The starting design was a 113-residue nanobody, modelled against a CASTOR ACT domain-containing protein from Pseudomonas. Residues are numbered sequentially along each chain, without an antibody numbering scheme.

Target: MGMVNFELMFRVHASAYSIYKLKGVPEAACLSMGADFLSLSIALNETTLICTSNIQIAGCVVEQASLAWRCLEVISDHPADVVGLIAFVSNTLAGAGISMLTISSFAGDYFFVKDESLDHAITVLGAAGNIFTSITEPQGGAE

Starting nanobody: DVQLQASGGGSVQAGGSLRLSCVASQNIDDFPIIGWYRQVPGSQRERVALIEDDIIDYAGSVEGRFTISRDNAKNSIYLQMNNLKPEDSAVYYCRAWDSNSYWGQGTQVTVSS

The two are predicted to dock like this:
Amino acid sequence: MGMVNFELMFRVHASAYSIYKLKGVPEAACLSMGADFLSLSIALNETTLICTSNIQIAGCVVEQASLAWRCLEVISDHPADVVGLIAFVSNTLAGAGISMLTISSFAGDYFFVKDESLDHAITVLGAAGNIFTSITEPQGGAE
Amino acid sequence: DVQLQASGGGSVQAGGSLRLSCVASQNIDDFPIIGWYRQVPGSQRERVALIEDDIIDYAGSVEGRFTISRDNAKNSIYLQMNNLKPEDSAVYYCRAWDSNSYWGQGTQVTVSS
């Protein structure tokens, strides 16, 4: 069982993210307020919303929340034959004892760590050869 | 620029109480998340208690013993710490966070057995 290594480029989102366990589905208006990233998962017995902490939730009840997550978004391109991107990031963070969540979109991969673990996550991912474009800017900011 | 001034630390015997205060230089309603972290020398800062609107997020080790609150009129947040234990000894930092992160200077809490 060998590790697959990558040279990924991450954008570090400046905003805090919150993870909500919801009873019901939030109003469509609040979903449109998520400019950088928003994830809504509707499962049989659970609705989960991940969004920036400034979004006000309406039309449903927040049962639980976990606050102060930080987003590491993969922004580098990779060939179609590249395998193990999520495994590489997950193994690197797990090796450092860092809990994380991952959400994949059609073209993107997003990794969430607790805020207090962000500097450590950046250090261990950087030691594995990864590049970070921004620590403080939202998606769409270039440096 | 935002400044946060933390106070209220001190020494107390186990089982005692302390109340921490943090005064911000601007309206704390401007920050989606506000709250308290703590740090023991040689360790990373850890979350203690955070507020987002009416939602409060406590670390499991302090839930039921600590209460976070805010007074928007005084631009202040508070941490009431009851039934203190020696493992609660740390420097406590307040934090206000939007897309920028602002930290107070910290206040030492020391709990003796």

The nanobody's CDR1 rested on the target's loop at Ser53 and Asn54, while CDR2 lay across the strands carrying Ser18, Tyr20 and Leu67. Framework Tyr37 and the CDR3 residues Arg95 and Trp97 gathered around the target's helical Asp115. All structures and binding outcomes here were computed, and none has been measured.

The first mutant, Arg95→Asn, lost heavily on predicted affinity against the starting design, which served as the baseline. Arg95 had formed a salt bridge with the target's Asp115, despite lying near the like-charged Arg70. The mutant could not be placed reliably, plausibly because a short, neutral amide cannot replace that bridge.

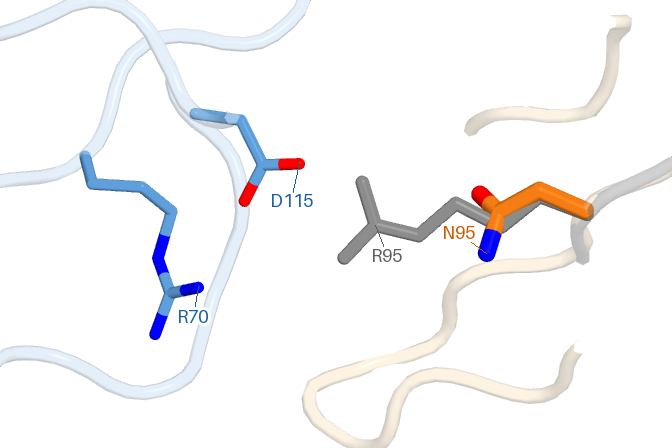
Arg95→Asn laid onto the earlier pose, with the old side chain gray, the new one orange and target Arg70 and Asp115 blue. Only one of the repeated predictions is pictured each time, with dashes for its possible hydrogen bonds; the discussion ignores those that don't recur across predictions.

Asp57→Glu, in CDR2, was predicted to do little to binding and was set aside. Both acids lay against the target's Leu67 and hydrogen-bonded to its backbone. The longer glutamate also reached Ser66, to no evident benefit.

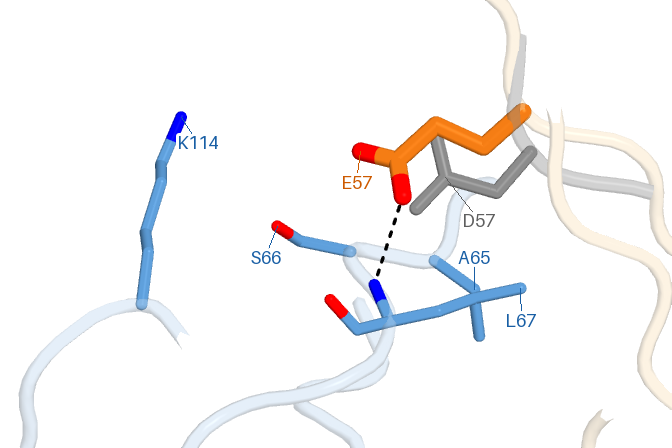
Asp57→Glu beside target Ser66 and Leu67.

Pro32→Ser stabilized the modelled complex and became the baseline. Serine kept proline's contacts with the target's Ser53 and Asn54 and added a hydrogen bond to Ser53. A small hydroxyl side chain seems well matched to this polar loop.

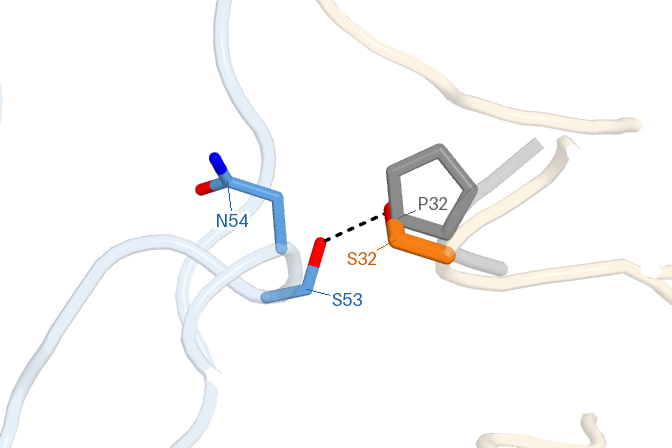
Pro32→Ser beside target Ser53 and Asn54.

With Ser32→Gln + Ile33→Lys, predicted binding deteriorated sharply. Both original residues had touched the target's Ser53, and the mutant had no dependable placement. Lengthening residue 32 or putting a charge at the hydrophobic position 33 could each be responsible.

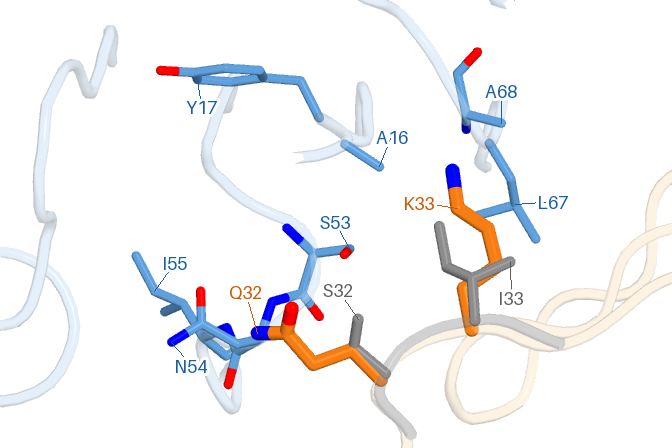
Ser32→Gln + Ile33→Lys laid onto the earlier pose, near target Ser53, Asn54, Leu67 and Ala68.

Arg95→Trp fell far below the baseline in predicted affinity. As with asparagine, no trustworthy binding geometry emerged. A small and a large neutral replacement had now fared alike, suggesting that the positive charge facing the target's Asp115 mattered more than bulk.

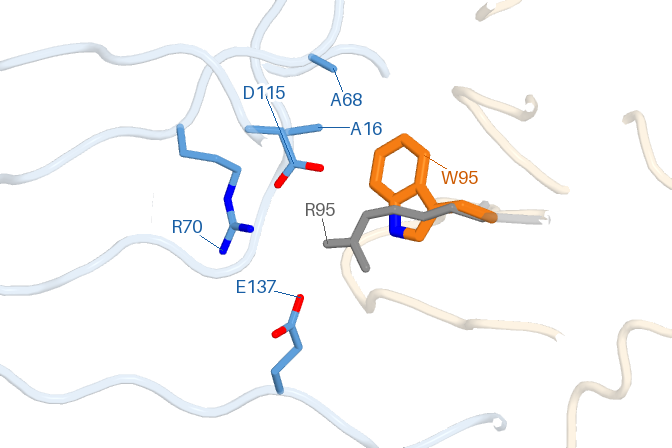
Arg95→Trp laid onto the earlier pose, near target Arg70, Asp115 and Glu137.

Glu52→Trp was predicted to reduce binding greatly. This CDR2 glutamate had hydrogen-bonded to the target's Ser18 and Tyr20 while touching Ser53 and Leu67. The mutant's position was uncertain, but a bulky indole would be a poor substitute for a carboxylate accepting bonds from those hydroxyls.

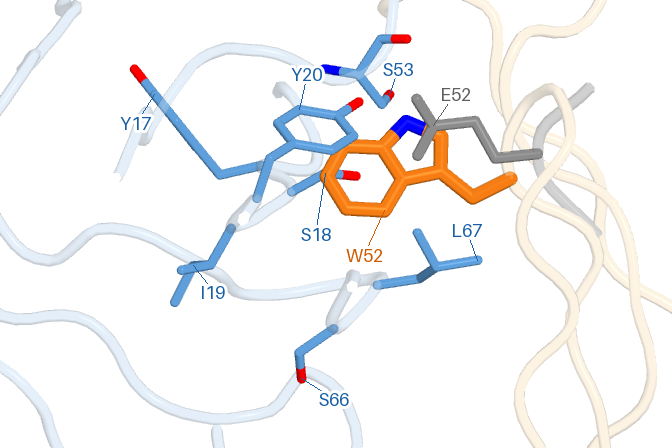
Glu52→Trp laid onto the earlier pose, near target Ser18, Tyr20, Ser53 and Leu67.

Ser101→Ala, in CDR3, stabilized the computed complex and was carried forward. Serine had only grazed the target's Glu137 and Pro138, and alanine was similarly marginal beside Ala14 and Arg70. Elsewhere, the nanobody's Tyr37 gained contact with target Glu116, while its Asp57 lost the bond to the Leu67 backbone. These shifts do not clearly explain the gain.

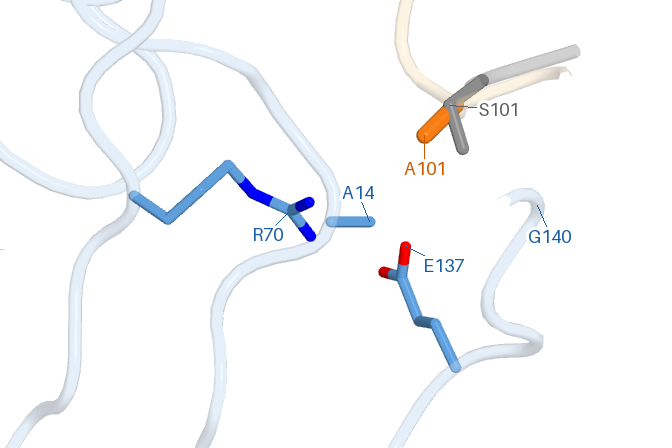
Ser101→Ala near target Ala14, Arg70 and Glu137.

For Ser32→Tyr, binding was expected to deteriorate. The ring still touched the target's Ser53 and Asn54, but the hydrogen bond to Ser53 vanished, perhaps because tyrosine holds its hydroxyl too far out. The nanobody's Asp57 regained its backbone bond without making up the difference.

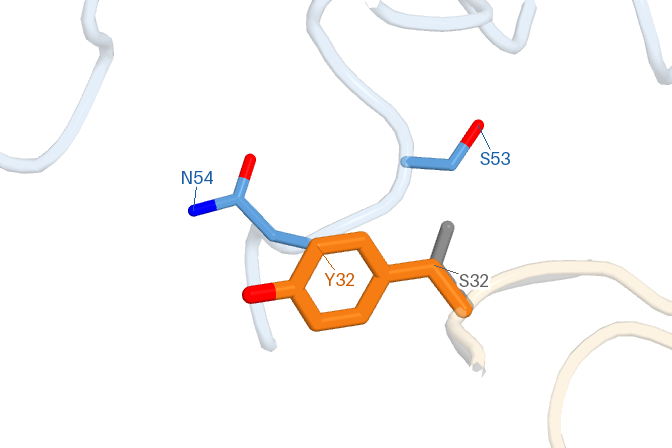
Ser32→Tyr beside target Ser53 and Asn54.

Glu52→Lys lost by a wide margin on predicted affinity. Lysine bonded to the target's Ser53 backbone but gave up the bonds to Ser18 and Tyr20. The nanobody also lost its Ser32 bond to Ser53 and a salt bridge from framework Arg47 to target Glu116. Scattered new contacts did not compensate, and the tryptophan and lysine results together pointed to a need for the carboxylate.

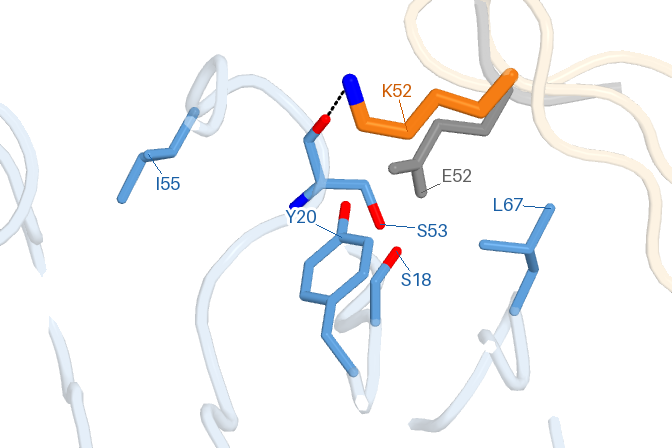
Glu52→Lys among target Ser18, Tyr20, Ser53 and Leu67.

The prediction for Ile33→Tyr + Leu50→Tyr was much weaker binding. Ile33 had rested against the target's Ser53 and Ala68, and Leu50, in CDR2, against Leu67. The mutant gave no reliable arrangement. Two rings may have crowded this patch, though neither could be blamed individually.

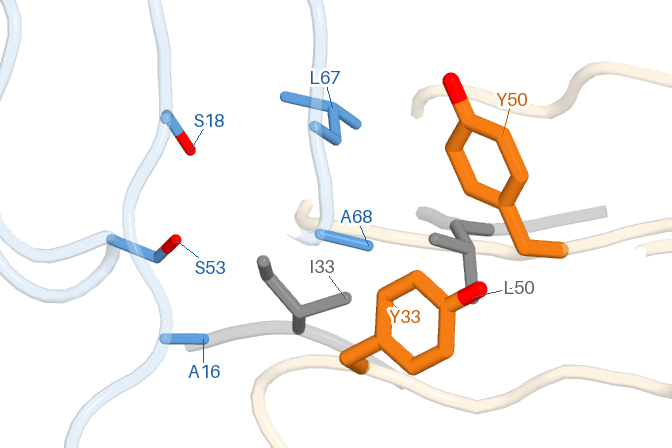
Ile33→Tyr + Leu50→Tyr near target Ser53, Leu67 and Ala68.

Ile33→Leu + Asp57→Glu stabilized the predicted complex, and both mutations entered the baseline. Leucine kept the contact with the target's Ala68 and traded Ser53 for Leu67, a more natural hydrophobic partner. Glu57 restored the hydrogen bond to the Leu67 backbone, and the nanobody's Glu52 gained contact with Ser53. Asp57→Glu alone had been neutral, which hints at a role for leucine, but that was on an earlier baseline and leucine was never tested alone.

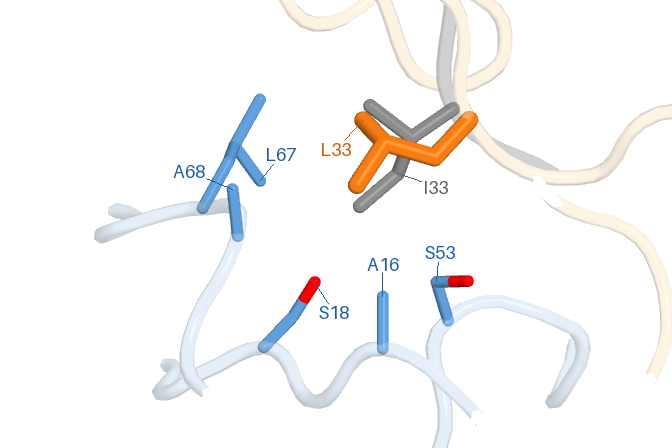
The Ile33→Leu mutation of this pair, near target Ser53, Leu67 and Ala68.

With Ala101→Arg, modelled binding deteriorated. In the current baseline, alanine sat against the target's Glu137. Arginine might have paired with that acid, yet it found no stable partner. The nanobody's Ser32 also shifted its bond to the Ser53 backbone, and Tyr37 lost its packing against target Asp115. A small residue appeared to fit this edge better.

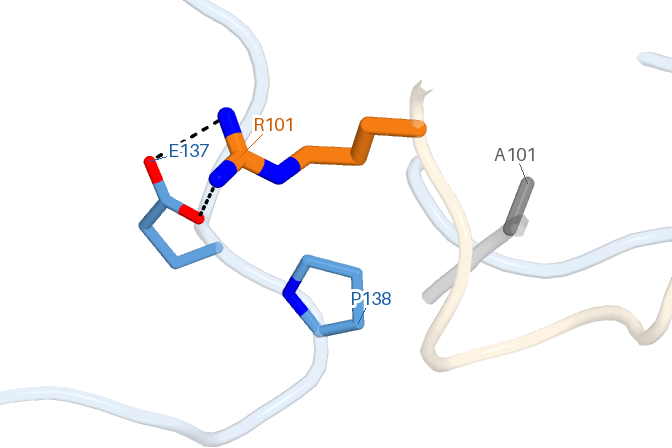
Ala101→Arg near target Glu137 and Pro138, with the old binder laid onto the new pose.

Ser32→Leu lost to the baseline on predicted affinity. Like tyrosine, leucine touched the target's Ser53 and Asn54 without hydrogen-bonding to them. The nanobody's Glu52 picked up a bond to Ser53, but the result still suggested that position 32 should supply its own.

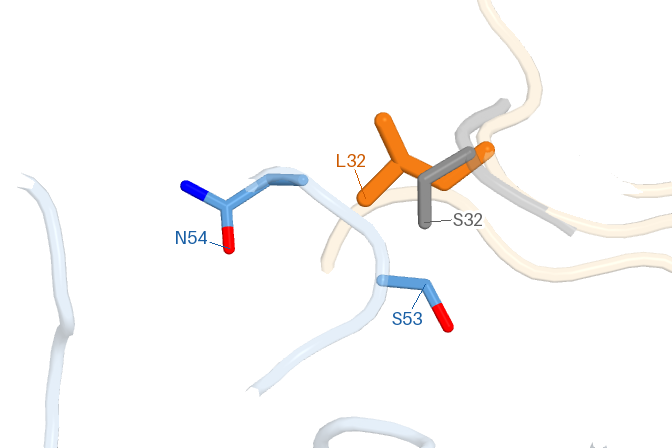
Ser32→Leu beside target Ser53 and Asn54.

Trp97→Glu was predicted to cut binding severely. The indole had lain against the target's Ala16 and Asp115, whereas glutamate merely brushed Ala16. The nanobody shifted, its Tyr37 losing hold of Asp115 and its Leu33 leaving Leu67. Removing a broad ring and bringing another acid toward Asp115 probably both hurt.

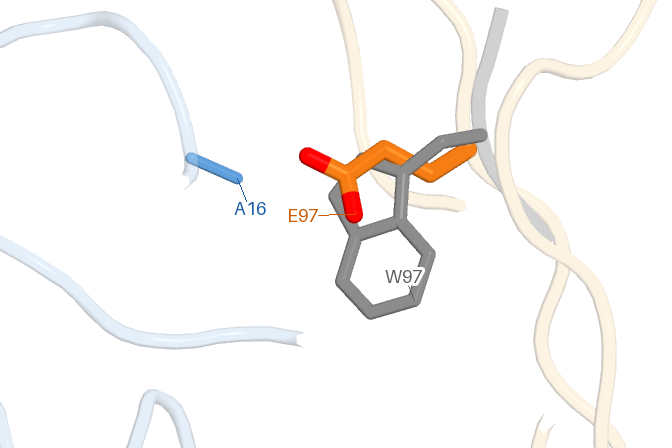
Trp97→Glu near target Ala16, with the old binder laid onto the new pose.

Leu50→Tyr + Glu52→Lys destabilized the modelled complex. Tyr50 preserved leucine's contacts with the target's Leu67 and Ala68. Lys52 again gave up the Ser18 and Tyr20 bonds, reaching instead for the backbone of target Ser53 and Ile55, and the nanobody's Ser32 lost its bond. New framework links, from Gln44 to target His120 and Arg45 to target Asp119, did not offset this. Lysine was the likelier cause given its earlier result, although this drop was milder and came from a different baseline.

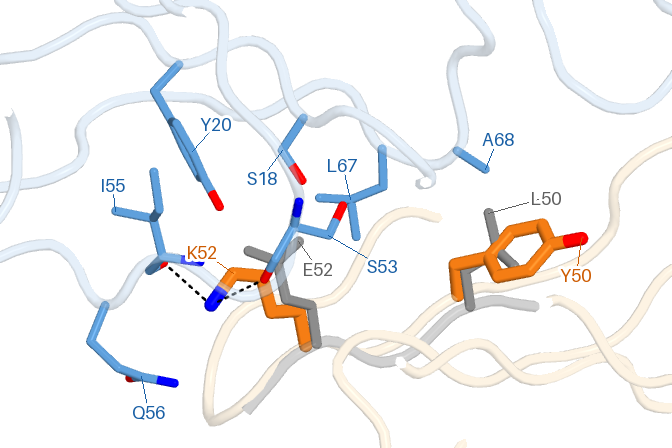
Leu50→Tyr + Glu52→Lys near target Ser18, Tyr20, Ser53, Leu67 and Ala68.

For Ser99→Leu, in CDR3, predicted binding stayed about the same, and the baseline was kept. Serine had skimmed the target's Ala14 and Ser15. Leu99 hydrogen-bonded to Ser15 through its own backbone, so the larger side chain seemed to add little.

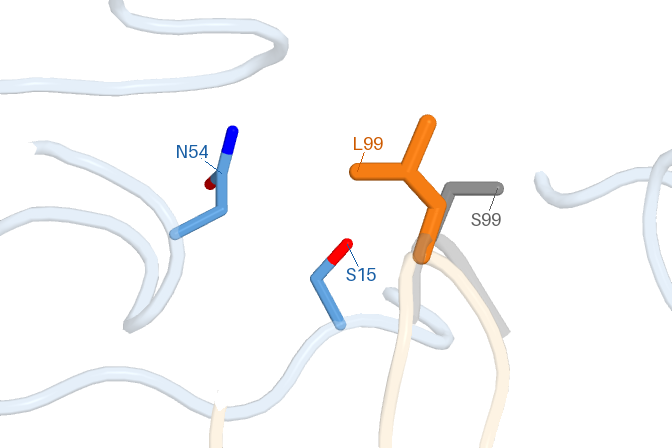
Ser99→Leu near target Ser15 and Asn54.

The best design overall carried Pro32→Ser + Ile33→Leu + Asp57→Glu + Ser101→Ala. Its interface was modelled with confidence, and it was predicted to bind far better than the start.

Final nanobody: DVQLQASGGGSVQAGGSLRLSCVASQNIDDFSLIGWYRQVPGSQRERVALIEDDIIEYAGSVEGRFTISRDNAKNSIYLQMNNLKPEDSAVYYCRAWDSNAYWGQGTQVTVSS

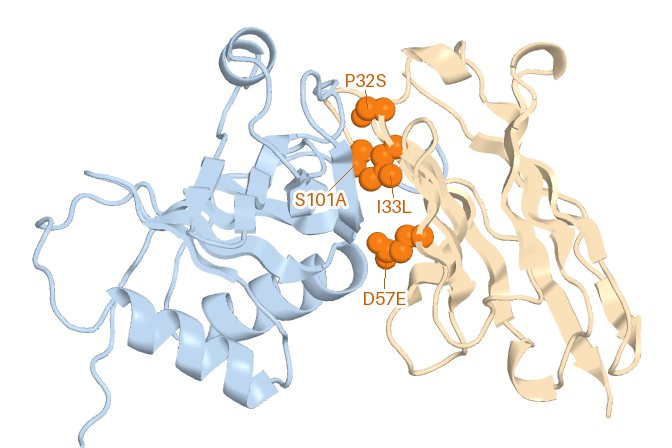
The final complex, with the target pale blue, the nanobody pale orange and side chains differing from the start as orange spheres.

For this target, the predictions favor a binder built around Arg95, Trp97 and Glu52. Arg95 supplies a positive charge for the target's Asp115 and, in the final model, Glu137. Trp97 lays a broad ring against Ala16 and Asp115, and Glu52 offers a carboxylate to the hydroxyls of Ser18 and Tyr20. The binder's Tyr37 and Arg47 also engage the helix at Asp115 and Glu116, though neither was varied.

Around that core, the models prefer a small hydrogen-bonding residue at binder position 32, facing the target's Ser53, and aliphatic side chains at 33, 50 and 55 around its Leu67, with 55 untested. Either acid at 57 can reach the Leu67 backbone, alanine suits 101, and 99 tolerates serine or leucine. They argue against neutralizing 95, placing an acid at 97, putting lysine or tryptophan at 52, enlarging 32 or 101, and installing tyrosines at 33 and 50 together.